The target was a DUF4625 domain-containing protein from an Ignavibacteriota bacterium. Its binding site lay mostly across beta strands, where exposed aromatic rings sat among acidic side chains, with loops at the margins.

The target sequence, possibly one domain of the full protein, was: MKFVNFLLLFTFLLVTSCSNKPEPNLELFSPEAFAFDVGDYWEVNAEVYAKGFDYKESGDTVISKLVYWIDLVSPKGDTLKSIFDDSIEEYSNKVIPEMSLEAQLEIDTSYVKGNYKFIFNVKDDISKQKKSITAKFELE

The starting design was a helical minibinder of 63 residues: NEIEEFVEKLEQMLKNKSPEEVREEKREIKELVRDFIRENPDFKTEEIREVLEGLRDILRQYR

Here is the predicted structure of the unmutated complex.
Amino acid sequence: MKFVNFLLLFTFLLVTSCSNKPEPNLELFSPEAFAFDVGDYWEVNAEVYAKGFDYKESGDTVISKLVYWIDLVSPKGDTLKSIFDDSIEEYSNKVIPEMSLEAQLEIDTSYVKGNYKFIFNVKDDISKQKKSITAKFELE
Amino acid sequence: NEIEEFVEKLEQMLKNKSPEEVREEKREIKELVRDFIRENPDFKTEEIREVLEGLRDILRQYR
Repeated sequence: MKFVNFLLLFTFLLVTSCSNKPEPNLELFSPEAFAFDVGDYWEVNAEVYAKGFDYKESGDTVISKLVYWIDLVSPKGDTLKSIFDDSIEEYSNKVIPEMSLEAQLEIDTSYVKGNYKFIFNVKDDISKQKKSITAKFELE
Repeated sequence: NEIEEFVEKLEQMLKNKSPEEVREEKREIKELVRDFIRENPDFKTEEIREVLEGLRDILRQYR
């Protein structure tokens, strides 16, 4: 009886000690978009930072992967879905605390001047969490 | 050349910076690029592309 109870208690302690990894909580911050007049078109640079994404371990390597896509909102409110998409996979010997996600888009001169928005959509390919945030820019 | 010197100046702004400082300096760098293009209205499209390629390389290096 007493030895069986000790073994069950010991097994419980081992299970609880294996749960050291913090819960992933994907957050997006510092969204930015800047339009540069090239003459023949606008080049729009977009950037957002992500933190709280998950990771997996392979030996001494930590691996994180984010998938992201951008929707464009016109001054009238019309939305073009997924005008840019990409993914970033980072390898490190340490947990990666944050990543910047960037895009470079060419917008031709047929687009009306005015205030636009990007919607950044980011998916953590490991935790499956998804978040969105907006950045504003102007075509002048 | 003038563009190479400008891009080198931008790169120096990010050396030996904390992650938070890099984030803030990237914002400033984008403003400086916009100002540089505006201050050089005689740049042809190819020269503007060279500046923007330099910016892209910096942003990718300090991801």

Every structure and binding outcome here came from computation, and none was measured.

At the heart of the site were the target's F34 and F36, with its glutamates E32, E43, E47 and E102 nearby. Target F29, Y49 and E98 marked one end, and V38 and Y41 the other. The binder laid its second and third helices across this surface. Each trial added mutations to the best design so far, which we will call the template.

The first trial was R23->E + R34->M, both on the second helix. R23 had rested against target F29 and Y49 and formed a salt bridge with E98, while R34 lay on target F34 and F36. Predicted binding was greatly reduced, and the binder could no longer be placed reliably. Putting a negative charge beside target E98 was a plausible cause, though the two mutations were not separated.

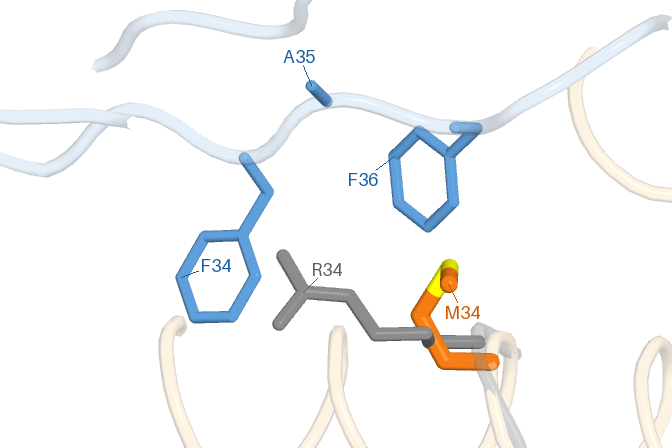
R34->M near target F34, A35 and F36, with the variant laid onto the earlier pose, the old side chain gray, the new one orange and target residues blue. Throughout, dashed lines are the polar contacts of just the one model drawn; the text goes by what most predictions agree on, which may be fewer bonds.

Trial 2 made K30->H + V33->T in the middle of that helix. K30 had paired with target E32 and E47 and touched F34, and V33 touched target F36. Predicted binding improved, and this became the template. H30 gave up both salt bridges but lay against both target phenylalanines, while T33 stayed on F36. A ring may have suited this aromatic patch better than lysine did, although threonine could also have contributed.

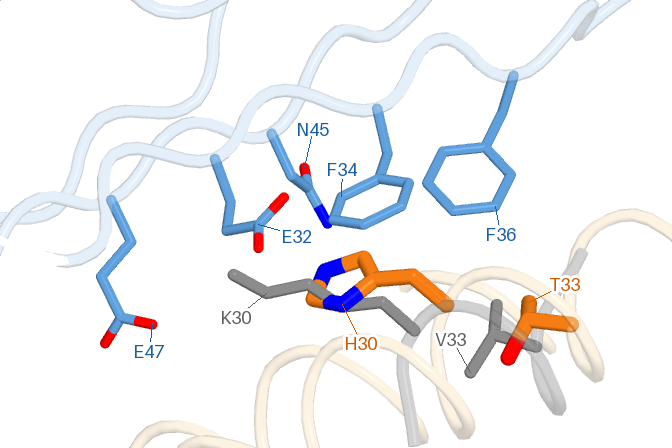
K30->H + V33->T beside target E32, F34, F36, N45 and E47.

Next came R23->F + H30->I, replacing the arginine at target F29, Y49 and E98 and the histidine on target F34 and F36. The result was a large reduction in predicted binding. F23 only grazed target E32, and I30 reached F34 alone. Both positions had lost partners, so either could have been responsible.

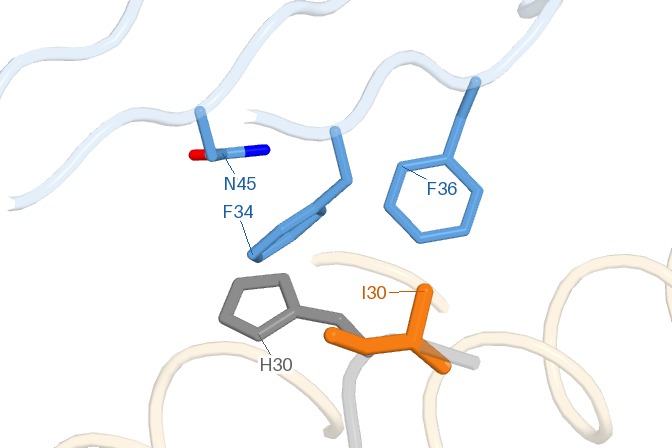
H30->I with target F34, F36 and N45.

Trial 4 was a single mutation on the second helix, R27->H, where arginine had formed a salt bridge with target E32 and leaned on F34. Predicted binding improved, so H27 joined the template. It hydrogen-bonded to target E32 and nestled against both E32 and F34, and binder H30 now bonded to E32 too. The compact ring probably allowed a closer fit here, even as binder R56 let go of target Q104.

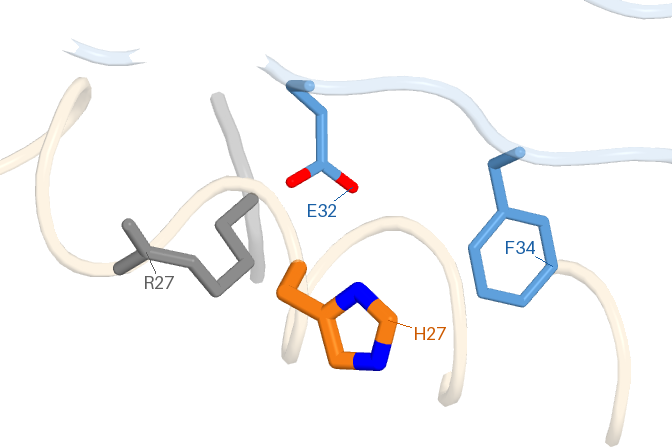
R27->H facing target E32 and F34.

Trial 5 moved to the third helix with L55->F, at a leucine touching target F36. Predicted binding was sharply reduced. The phenylalanine still met F36, but binder H30 lost target E32, and binder R23 lost target S30. Perhaps the larger side chain nudged the neighbouring helix out of position.

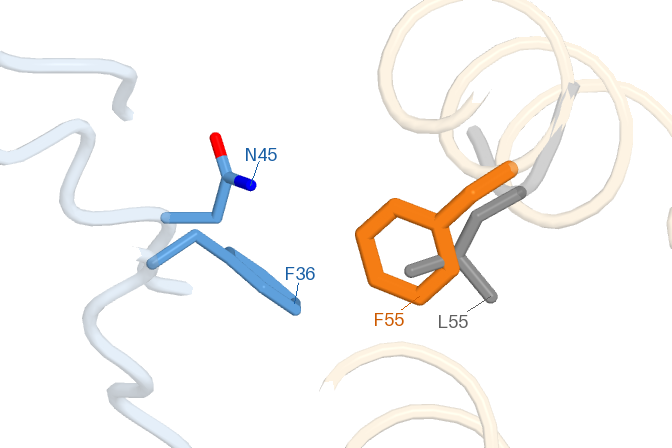
L55->F near target F36 and N45.

In trial 6, R34->Y + Y62->I replaced an arginine that covered target F34 and F36 and paired with E140, along with a third-helix tyrosine that brushed target Y49. This reduced predicted binding. Y34 hydrogen-bonded to target E140 but left both phenylalanines, and I62 found no lasting partner. Uncovering the aromatic patch may have been the cost, though neither mutation was tried alone.

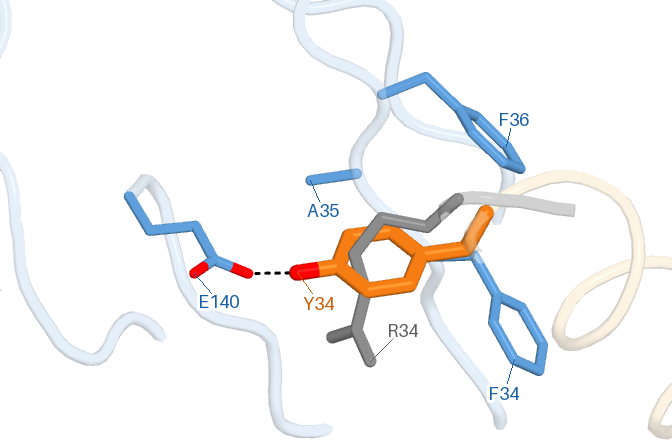
R34->Y with target F34, A35, F36 and E140.

Trial 7, R60->K + R63->L, changed two arginines at the binder's C-terminal end, each salt-bridged to target E102. Predicted binding was greatly reduced. K60 held no steady contact despite keeping its charge, and L63 merely skimmed target Y49. The loss of both links to E102 was the likely reason, with lysine apparently unable to stand in for arginine.

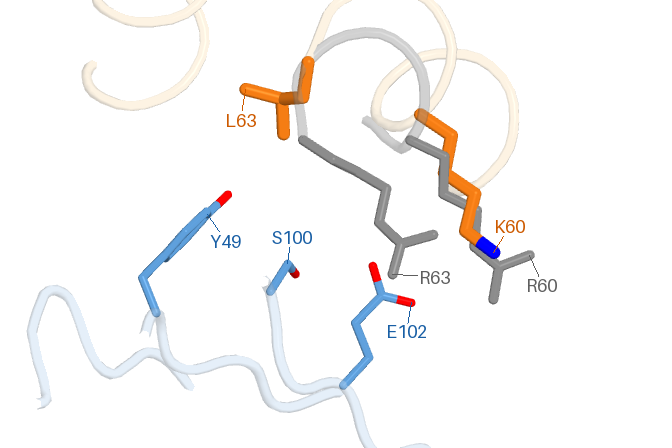
R60->K + R63->L opposite target Y49, S100 and E102.

Trial 8 combined R49->M + R63->I. On the third helix, R49 had lain against target Y41 and hydrogen-bonded to it, while R63 paired with target E102. A steep reduction in predicted binding followed. M49 settled on target V38, and I63 scarcely reached target S100 and E102. Giving up polar contacts at both ends of the helix probably loosened its hold.

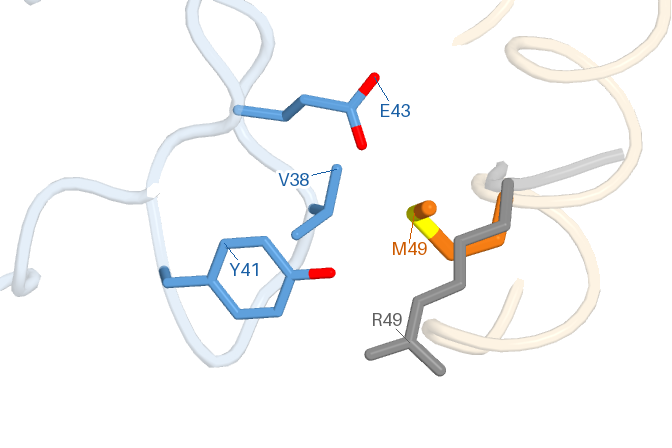
R49->M near target V38, Y41 and E43.

Trial 9 took H30->I by itself, where histidine had touched target E32, F34 and F36 and hydrogen-bonded to E32. Predicted binding was strongly reduced. Isoleucine kept only F34, and binder H27 and E31 both lost that ring. This isolated the importance of position 30 and suggested that a branched hydrocarbon could not replace a flat ring with polar edges.

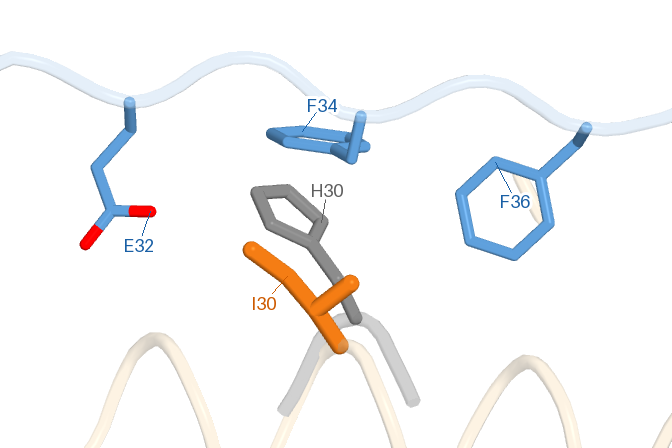
H30->I against target E32, F34 and F36.

Trial 10 was K26->W + L52->I. On the second helix, K26 had touched target E32, formed a salt bridge with E47 and hydrogen-bonded to Y49. On the third, L52 sat on target F36 and E43. Predicted binding improved, and both mutations entered the template. W26 spread over target E32, A33, F34, N45 and E47, with a hydrogen bond to E47, while I52 kept leucine's partners. Binder H30 switched its hydrogen bond to target N45, and binder H27 released target E32. The broad indole ring seemed the likelier source of the gain, but it was not tested alone.

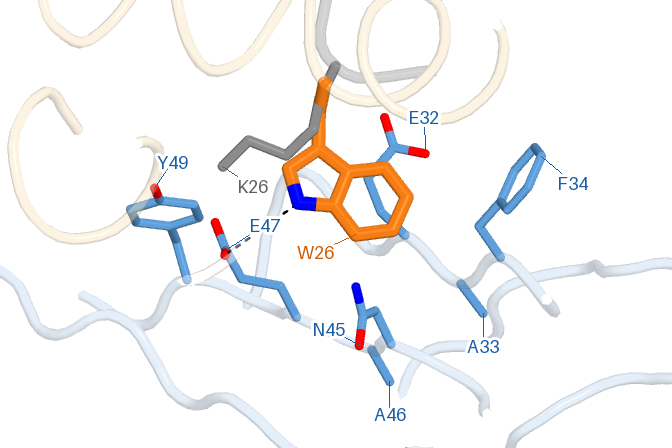
K26->W among target E32, A33, F34, N45, E47 and Y49.

In trial 11, W26->I + R49->V replaced that tryptophan, with its five target neighbours, and the arginine on target Y41. Predicted binding was reduced. I26 touched only target E32, V49 hardly met target Y41 and E43, and binder H30 lost target N45. Both replacements were probably too short to cover the same ground, and neither side chain could form a hydrogen bond.

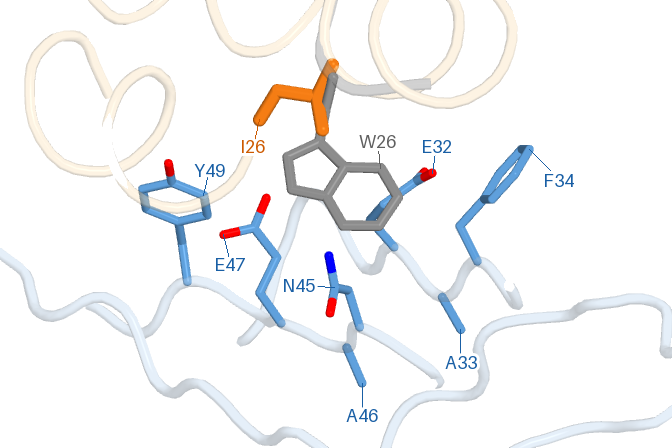
W26->I among target E32, A33, F34, N45, E47 and Y49.

Trial 12 made H30->L + T45->S. H30 had covered target F34 and F36 and bonded to N45, while T45, on the third helix, touched target V38 and bonded to its backbone. The pair greatly reduced predicted binding. S45 kept the backbone bond and added one to target D40. L30 touched target E32 and both phenylalanines but not N45, and binder W26 lost target A33, F34 and N45. Histidine may therefore have helped to seat the tryptophan as well as supplying its own hydrogen bond.

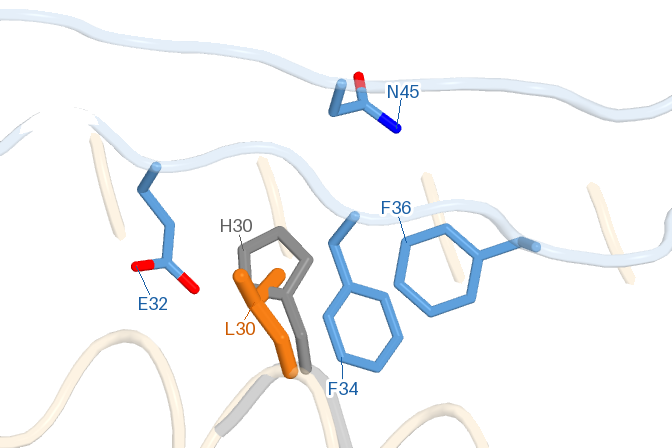
H30->L with target E32, F34, F36 and N45.

Trial 13 was R23->F + I37->E, at opposite ends of the second helix. R23 had contacted target F29, S30, Y49 and E98, and I37 lay on target F36. Predicted binding was severely reduced, and no dependable bound arrangement emerged. With no new contacts to inspect, the removal of a salt bridge and the arrival of a charge beside F36 both remained possible causes.

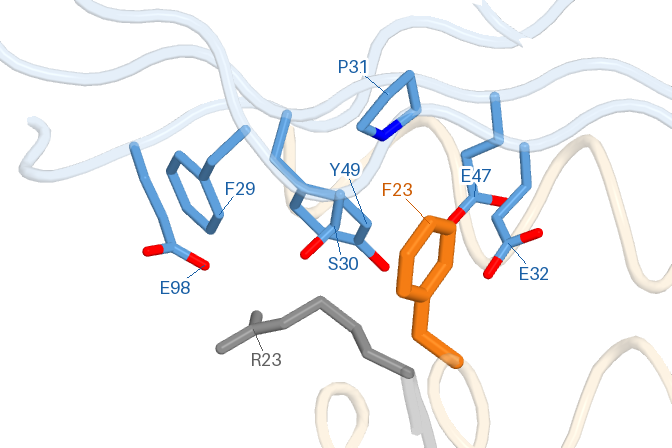
R23->F near target F29, S30, Y49 and E98, with the variant laid onto the earlier pose.

For trial 14, the mutations were T33->Q + R60->V, at the threonine on target F36 and an arginine paired with target E102. Here predicted binding was much reduced. Q33 still touched F36, but binder I37 and L55 came away from it, and V60 made no stable contact. Crowding by the longer glutamine, the missing salt bridge, or both could have explained this.

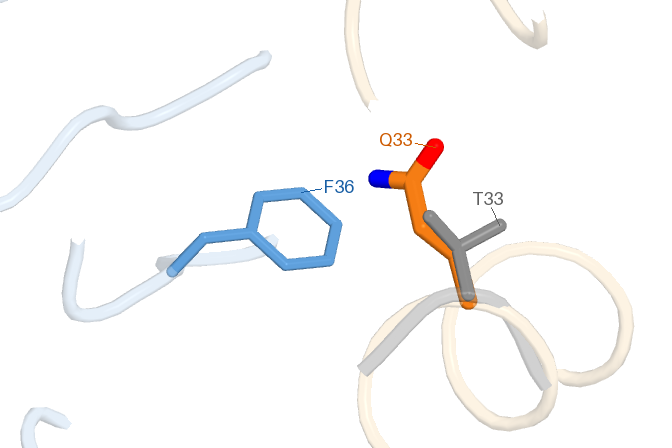
T33->Q beside target F36.

Trial 15 made I48->L, at a third-helix residue resting on target V38. Predicted binding was essentially unchanged, and the template kept isoleucine. Leucine also met V38, although binder T45 no longer packed there. This edge of the interface seemed to tolerate a change of shape.

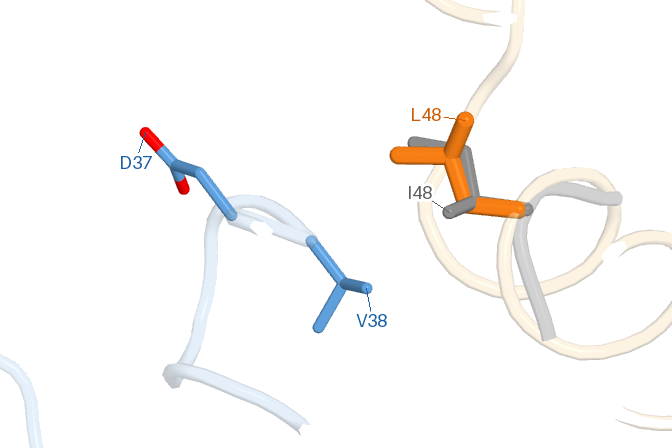
I48->L next to target D37 and V38.

Trial 16 brought R60->N + R63->Y. Both arginines had paired with target E102, and R63 also formed a salt bridge with target E47 and a hydrogen bond with S100. Predicted binding was reduced. N60 made only glancing contact with E102, while Y63 lay on target E47, S100 and E102 and hydrogen-bonded to E47. These neutral contacts apparently fell short of replacing positive charge on an acidic surface.

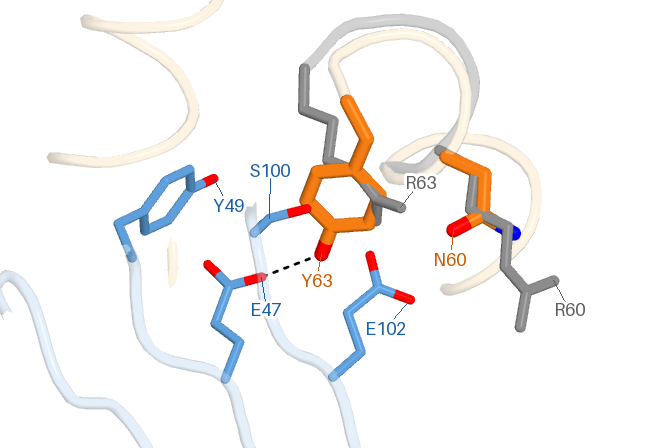
R60->N + R63->Y near target E47, Y49, S100 and E102, with the old binder laid onto the new pose.

In trial 17, R34->N + I48->K changed the arginine on target F34 and F36 and the isoleucine on target V38. That left predicted binding about unchanged, and the template stood. N34 still touched both rings, and K48 still touched V38, presumably through its hydrocarbon stem. Keeping the packing seemed to matter more than charge at these positions.

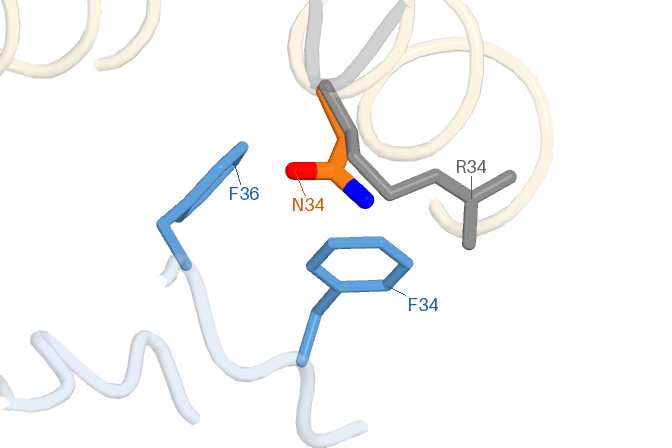
R34->N over target F34 and F36.

Trial 18 was E31->D + I37->A, shortening second-helix residues that touched target F34 and F36, respectively. Predicted binding came out reduced. D31 stayed on F34, but A37 lost F36, and binder R56 lost its bonds to target E43 and N45. Thinner cover over F36 was a reasonable explanation, though the aspartate could have played a part.

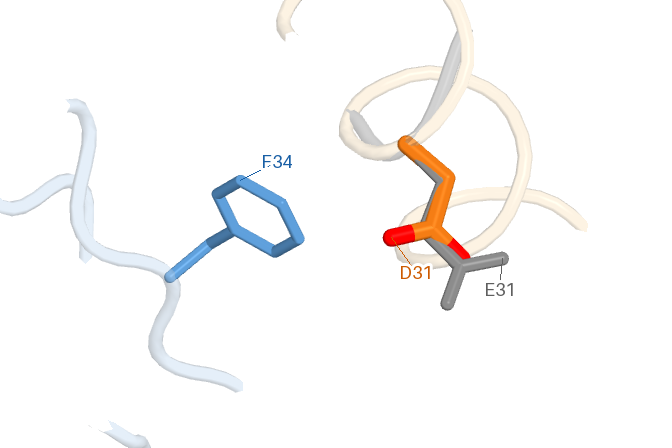
E31->D beside target F34.

The best design overall was therefore the template from trial 10, carrying K26->W + R27->H + K30->H + V33->T + L52->I. Its predicted binding was greatly improved over the start, and its interface was modelled with confidence.

Its sequence was: NEIEEFVEKLEQMLKNKSPEEVREEWHEIHELTRDFIRENPDFKTEEIREVIEGLRDILRQYR

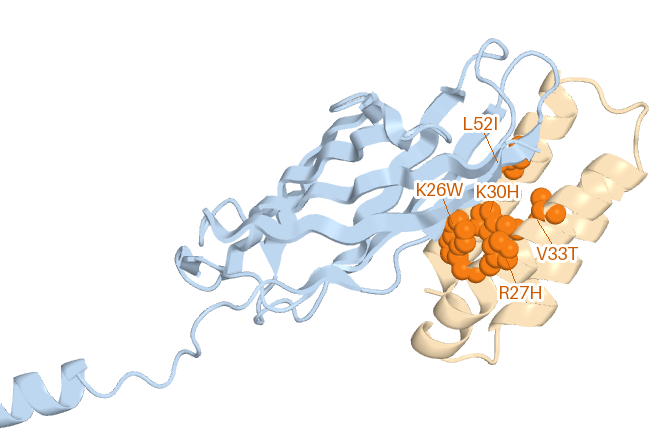
The whole final complex, with the target pale blue, the binder pale orange and side chains that differ from the start as orange spheres.

So what did this target want from a binder? At the centre, the predictions favored rings that could both pack and hydrogen-bond: tryptophan at binder position 26, reaching target F34 and E47, and histidines at 27 and 30, over F34. The case was clearest at 30, where every variant carrying isoleucine or leucine did far worse. Around target F36, the favored design used modest side chains, binder T33, I37, I52 and L55. Binder position 48 was more forgiving, as was 34 when its aromatic contacts survived.

Around the rim, the predictions favored keeping arginines: binder R23 for target F29, Y49 and E98, binder R49 for target Y41, and binder R60 and R63 for the acidic patch at target E102. Every trial that removed one reduced predicted binding, although each involved two mutations. The changes to avoid, on these predictions, were stripping away those arginines, putting a plain hydrocarbon side chain at 30 or enlarging 55 to phenylalanine, and, less certainly, shrinking 26 or giving up the hydrophobic contact at 37.